Interviewer: The binder covers a mostly helical patch, with a neighbouring strand and loops, on a DUF5753 domain-containing protein from Mycobacterium.

The target sequence is MNTLTAQQLVNAITDAGLPVPGSHDVSGLRCPQVGCLDDIESDTISVMTFPSTGRAELYAGSIPDMFQIANVVVRFDASVPPGNRRSYETVLARTLE

The starting minibinder, 63 residues long, is MSERARRAARYYVEKLLNGEAESTRDFVEVFVEEYGLEDLLEYLRENLSEDEIERFWESYRSS

In silico complex, binder last:
């Protein structure tokens, strides 16, 4: 089970050289309805963490085109090409090992 | 059952059948809380073979 926060995951992404422009914490706005612990949105990706893997799976499975690993769910902005998305996914998978 | 519920159940079942599931008990508890047991049972009955349903519940018992 992952214990890193959404901000820590965003930091890992930017440390790997991938852009996360305009990032801001929307946890207070989104998580009461979504069931997440935290949620960082940006122009490229949105990163959420959940209290358990099952809650992440429920959320990611219910909406198209979300990436889920452990208790983390990521949504990509439509402007991010599918090829570029794999770079973000790879960094997240490596960080959460 | 709603389209959201159907997609969520399909998402988890596909992970389970591919050997990628972590905790079927955790998923079932969350799904039932959000959508109800009847929707889960309906999904399993309509979309899985009897062998796959057995695998699902075995995964539940062992998680």
């Amino acid at each position: 089970m992952n214990t890193l926060t959404a901000q820590q995951l965003v930091n890992a992404i930017t440390d790997a050289g991938l852009p996360v422009p305009g990032s801001h914490d929307v946890s207070g706005l989104r998580c009461p309805q979504v069931g997440c612990l935290d949620d960082i949105e940006s122009d490229t990706i949105s990163v959420m963490t959940f209290p358990s893997t099952g809650r992440a799976e429920l959320y990611a499975g219910s909406i198209p085109d979300m990436f889920q690993i452990a208790n983390v769910v990521v949504r990509f902005d439509a402007s991010v090409p599918p090829g570029n998305r794999r770079s973000y996914e790879t960094v997240l998978a490596r960080t959460l090992e | 059952m709603s389209e959201r519920a159907r997609r969520a159940a399909r998402y988890y079942v596909e992970k389970l059948l591919n050997g990628e599931a972590e905790s079927t008990r955790d998923f079932v508890e969350v799904f039932v809380e959000e959508y109800g047991l009847e929707d889960l049972l309906e999904y399993l009955r309509e979309n899985l073979s009897e062998d796959e349903i057995e695998r699902f519940w075995e995964s539940y018992r062992s998680s």

How do they meet?

Designer: All structures and binding effects here are computed, so experiments might show something different. The binder's first helix lies against target E57, G61 and S62 and reaches Q68 on the strand. Its second helix covers target G54, R55 and L58.

Interviewer: Each mutant is made from the best design so far and compared with it. What does E33R do in the binder's second helix?

Designer: It is predicted to be strongly damaging. Binder E33 forms a salt bridge with target R55, and the mutant has no reliable bound arrangement. Reversing the charge probably turns attraction into repulsion.

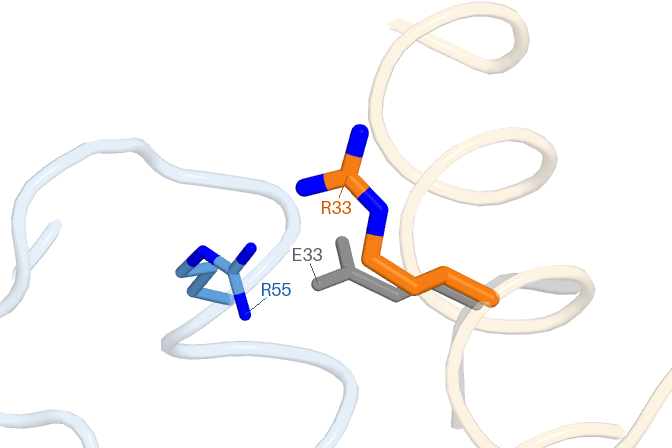
E33R overlaid on the earlier pose near target R55, with the old side chain gray, the new one orange and target residues blue. Each close-up shows one of several predicted models, with close polar atoms joined by dashes; the discussion ignores those that don't recur across predictions.

Interviewer: And Y11L, in the first helix?

Designer: That is predicted to be very damaging. Binder Y11 rests against target E57, G61 and Q68 and hydrogen bonds to Q68. Leucine has neither the broad ring nor the hydroxyl, which may be why the binder's placement becomes uncertain.

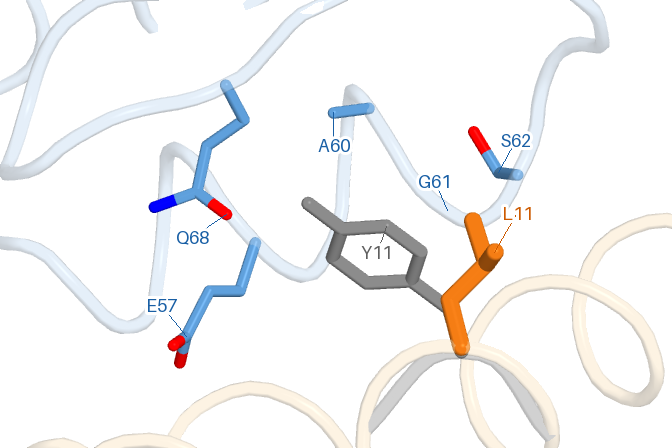
Y11L overlaid on the earlier pose near target E57, G61 and Q68.

Interviewer: What about R4Q+A8Y+E33H?

Designer: Together they are predicted to be severely damaging, with no dependable docking. Binder R4 hydrogen bonds to target S62, binder A8 sits against that serine, and binder E33 pairs with target R55. Lost polar contacts or added bulk could each be responsible.

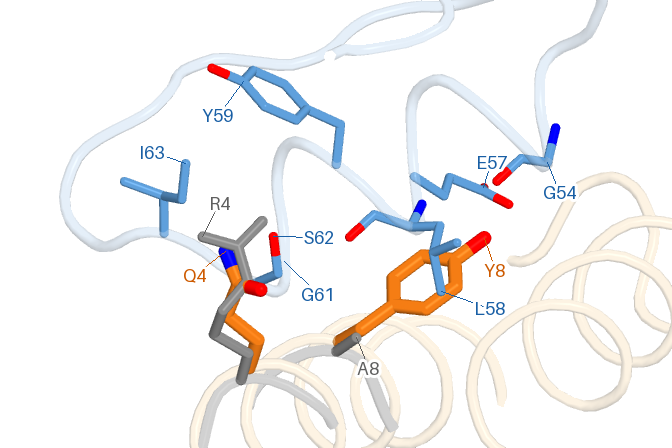
R4Q+A8Y overlaid on the earlier pose near target L58, G61 and S62.

Interviewer: How does Y12F+F27K+E34K fare?

Designer: This mutant is predicted to be highly damaging, and its position on the target is unclear. Binder Y12 touches target E57, binder E34 touches target L58, and binder F27 touches both. Lysines may be poor neighbours for that hydrophobic leucine, but the combination cannot single out a cause.

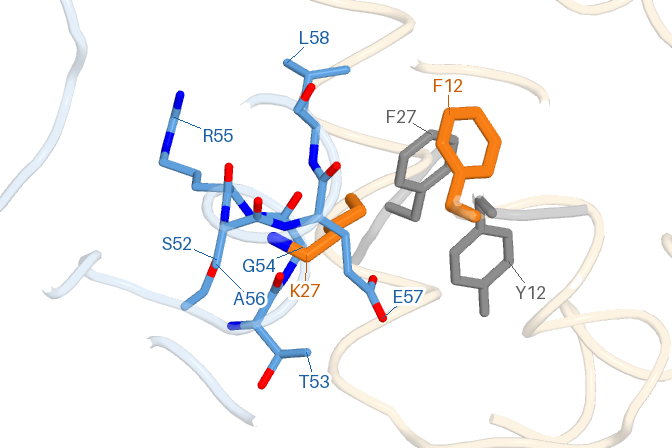
Y12F+F27K overlaid on the earlier pose near target E57 and L58.

Interviewer: What happens with A8F?

Designer: It is predicted to be strongly damaging. The alanine's methyl group fits against target S62, whereas phenylalanine gives no convincing complex. A ring probably needs more room than the first helix has here.

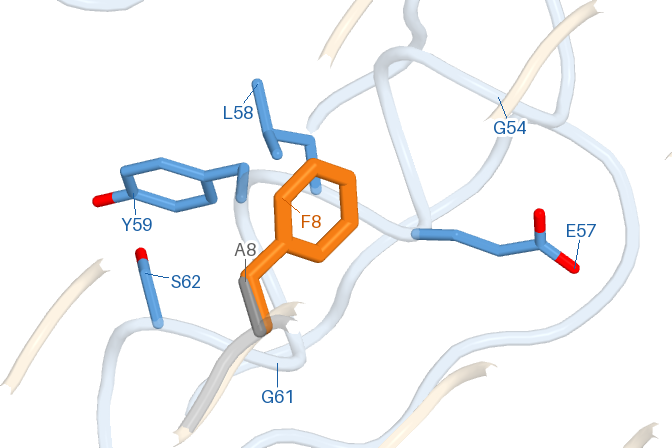
A8F overlaid on the earlier pose near target L58, G61 and S62.

Interviewer: And D26T, in the second helix?

Designer: That change is predicted to be very damaging, leaving the binding mode in doubt. Binder D26 hydrogen bonds to the backbone of target G54. Threonine is uncharged and branches close to the main chain, so it may not reproduce that geometry.

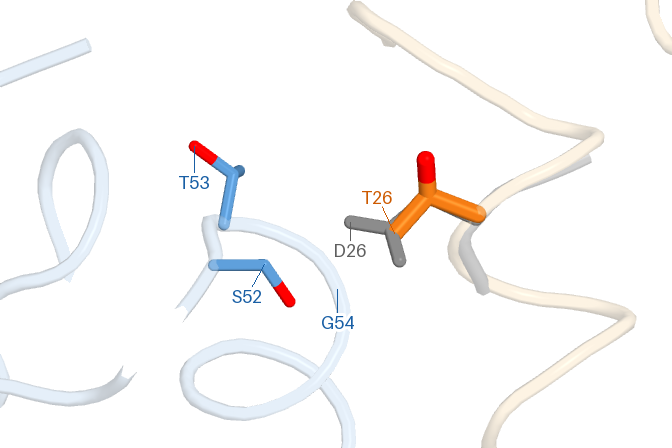
D26T beside target S52, T53 and G54.

Interviewer: What does A8H do?

Designer: Histidine is predicted to be severely damaging. Alanine's close fit against target S62 gives way to an unreliable placement. Since polar and nonpolar rings fare alike here, size is the likelier problem.

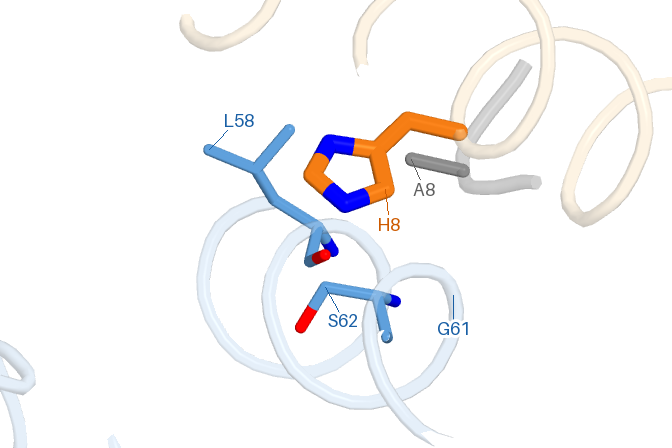
A8H beside target L58, G61 and S62.

Interviewer: How about F31E, in the second helix?

Designer: It is predicted to be highly damaging, with no trustworthy bound structure. Binder F31 lies against target L58. Glutamate puts a charge into that hydrophobic contact, where shedding its water is probably costly.

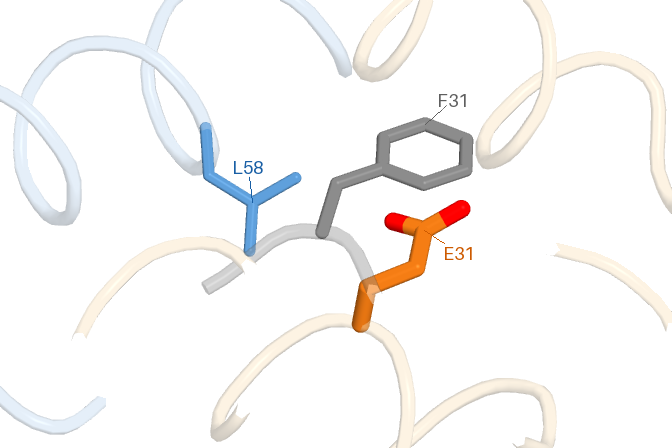
F31E beside target L58.

Interviewer: And F27M, one turn earlier?

Designer: Methionine is predicted to be strongly damaging, and the docking becomes uncertain. Binder F27 spans target E57 and L58. Methionine is also hydrophobic, which suggests that the ring's flat, rigid shape matters as well.

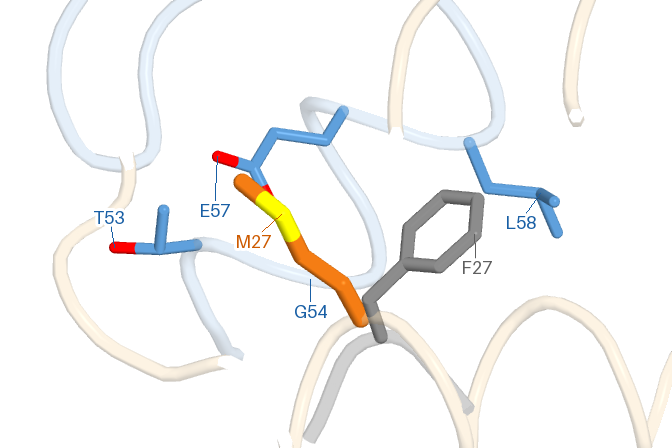
F27M overlaid on the earlier pose near target E57 and L58.

Interviewer: What comes of Y11N?

Designer: It is predicted to be very damaging, with no settled placement. Asparagine can hydrogen bond, but is probably too short to cover target E57 and G61 and reach Q68 as tyrosine does. Like leucine, it offers only part of tyrosine's chemistry.

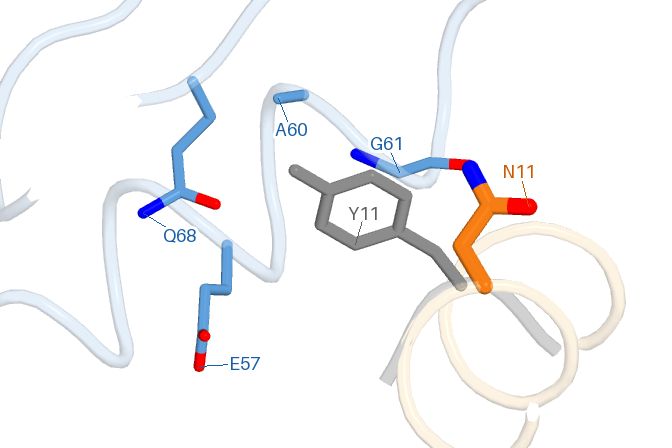
Y11N beside target E57, G61 and Q68.

Interviewer: What about E20I, in the loop between those helices?

Designer: That is predicted to be advantageous, and the mutant becomes the best design so far. Neither glutamate nor isoleucine makes a lasting contact with the target, so the contacts do not explain the gain.

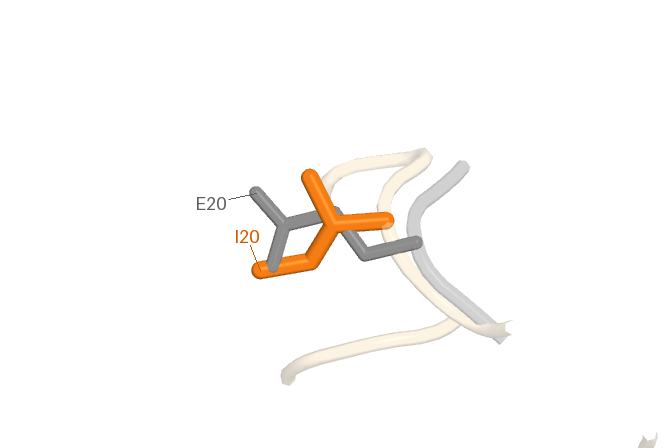
E20I, with no target residue close enough to draw.

Interviewer: With E20I in place, how does K15E+D26G+F31L do?

Designer: The set is predicted to be severely damaging, and no clear complex emerges. Binder K15 forms a salt bridge with target E57 and a hydrogen bond with target Q68, so glutamate there probably meets repulsion. Glycine also removes the side chain that bonds to target G54, and leucine replaces a ring against target L58. Any of these could contribute.

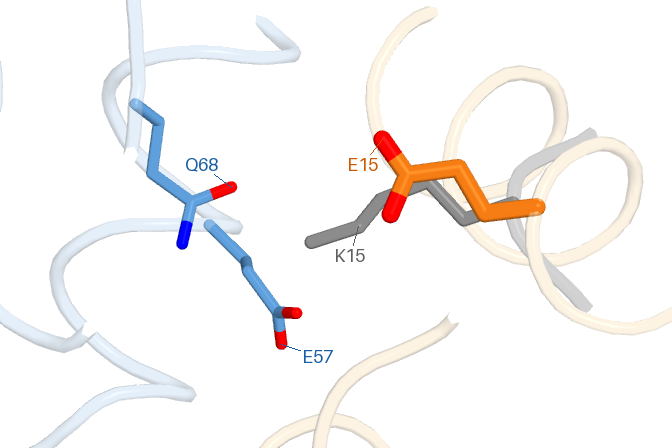
K15E overlaid on the earlier pose near target E57 and Q68.

Interviewer: And Y35M, in the second helix?

Designer: It is predicted to be strongly damaging. Methionine still touches target L58, as tyrosine does, and binder R7 gains a hydrogen bond to the backbone of target S62. These contacts leave the loss unexplained, though the ring may simply fit better.

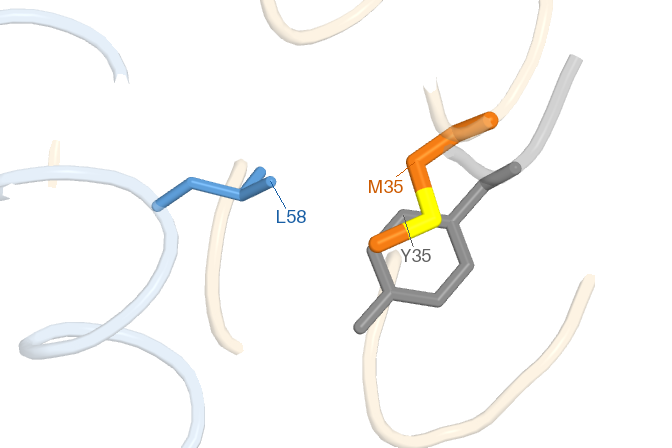
Y35M beside target L58.

Interviewer: What does R7T+K15R+V30S do?

Designer: This combination is predicted to be highly damaging, with the binder's position unresolved. Binder R7 lies against target S62 and P64, binder K15 bonds to target E57 and Q68, and binder V30 covers target G54, R55 and L58. Threonine shortens the reach, arginine reshapes the charged group and serine adds polarity, but their effects cannot be separated.

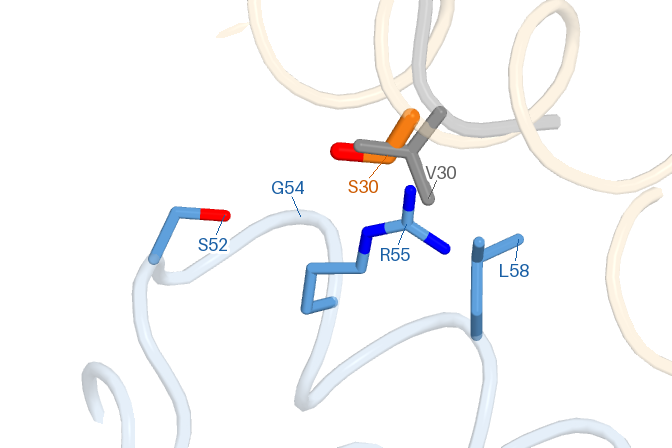
V30S beside target G54, R55 and L58.

Interviewer: How about Y12F alone, in the first helix?

Designer: It is predicted to be advantageous and is carried forward with E20I. Both rings lie against target E57, so the hydroxyl appears unnecessary, although the contacts do not show why removing it helps. This suggests that the lysines, one or both, are the trouble in Y12F+F27K+E34K.

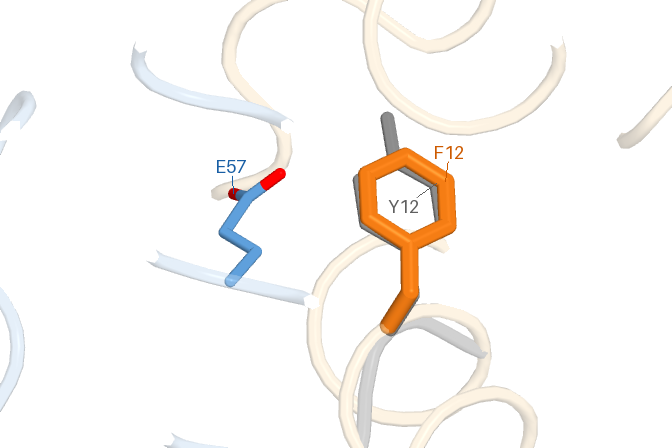
Y12F beside target E57.

Interviewer: And R61E, in the binder's fourth helix?

Designer: That is predicted to be very damaging. Neither side chain keeps in contact with the target, yet the interface shifts. Binder A8 loses target S62, binder Y11 picks up target A60, and binder E22 comes close to the like charge of target E57. The effect may be indirect, through the binder's shape or overall charge.

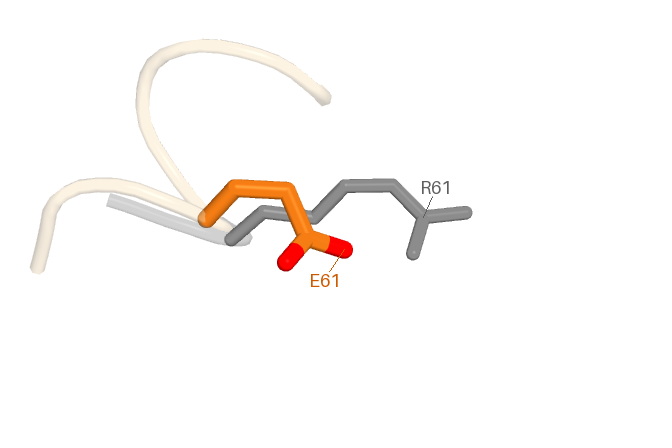
R61E, with no target residue near enough to show.

Interviewer: What happens with V30A+E34D+S59H?

Designer: The mutant is predicted to be advantageous, and all three changes are kept. Binder A30 still covers target G54, R55 and L58, and its backbone now hydrogen bonds to that arginine. Binder D34 keeps the contact with target L58 and adds a salt bridge to target R55. Binder position 59, in the fourth helix, has no stable target contact either way, while binder D26 loses its bond to target G54. Closer engagement of the arginine plausibly explains the gain, but no single change can claim it.

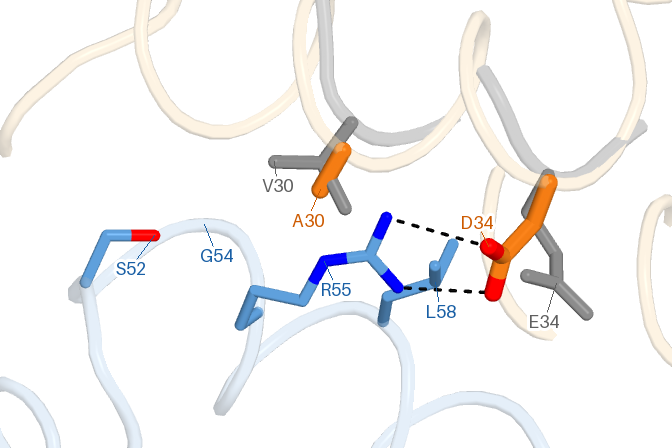
V30A+E34D beside target G54, R55 and L58.

Interviewer: How does E33Q fare?

Designer: It is predicted to be tolerated, with essentially no difference, so E33 stays. The salt bridge to target R55 becomes a hydrogen bond, and binder A30 loses touch with target G54. A neutral partner may suffice here, perhaps because binder D34 also pairs with the arginine.

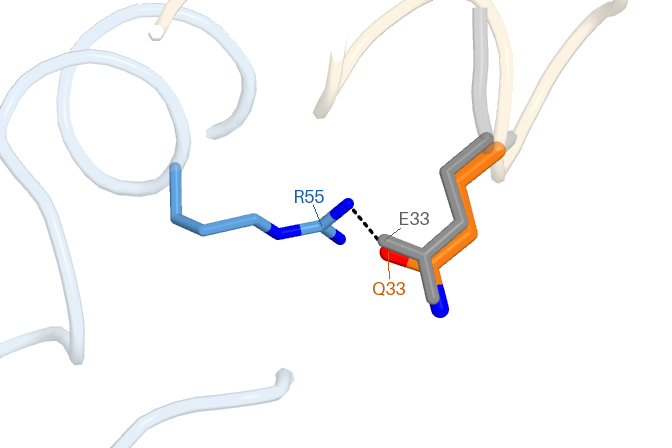
E33Q beside target R55.

Interviewer: And E22V, in the loop after the first helix?

Designer: Valine is predicted to be strongly damaging. In the best design so far, binder E22 hydrogen bonds to target T53. Valine's side chain cannot do that and only grazes target E57, so the lost bond is a likely cause.

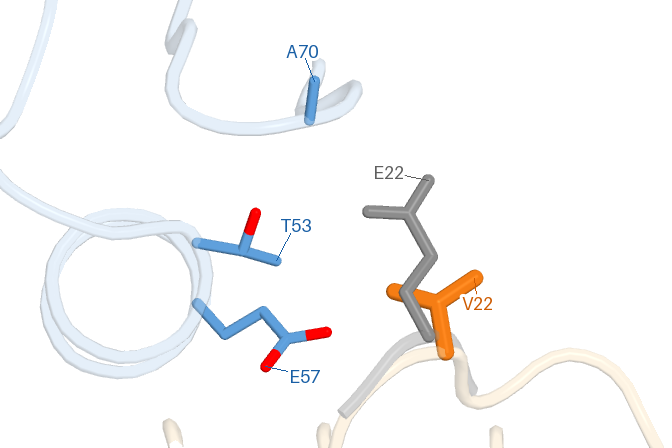
E22V beside target T53, E57 and A70.

Interviewer: Which design comes out best overall?

Designer: The one carrying Y12F+E20I+V30A+E34D+S59H, a set predicted to be highly advantageous compared with the start.

Its sequence is MSERARRAARYFVEKLLNGIAESTRDFVEAFVEDYGLEDLLEYLRENLSEDEIERFWEHYRSS

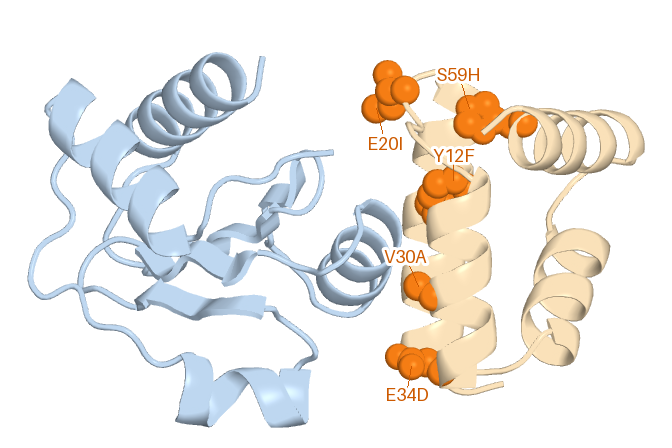
The whole final complex, with the target pale blue, the binder pale orange and side chains that differ from the start as orange spheres.

Interviewer: So what does this target want from a binder?

Designer: The predictions favor aromatic rings around target L58, supplied by binder F27, F31 and Y35. On the first helix, they favor tyrosine at 11 to reach target Q68, phenylalanine at 12 against target E57, and a small residue at 8 beside target S62. Binder R4, R7 and K15 also carry contacts, though they are only changed in combinations.

Target R55 is best served by acidic side chains at binder 33 and 34 alongside alanine at 30, with glutamine acceptable at 33 in that setting. In the binder's loop, the predictions favor isoleucine at 20 and glutamate at 22, which bonds to target T53.

They argue against bulk at binder 8, shorter side chains at 11, threonine at 26, methionine at 27 or 35, a charge at 31 and a positive charge facing target R55. Positions away from the interface need care too, since reversing the charge at binder 61 is predicted to be very damaging.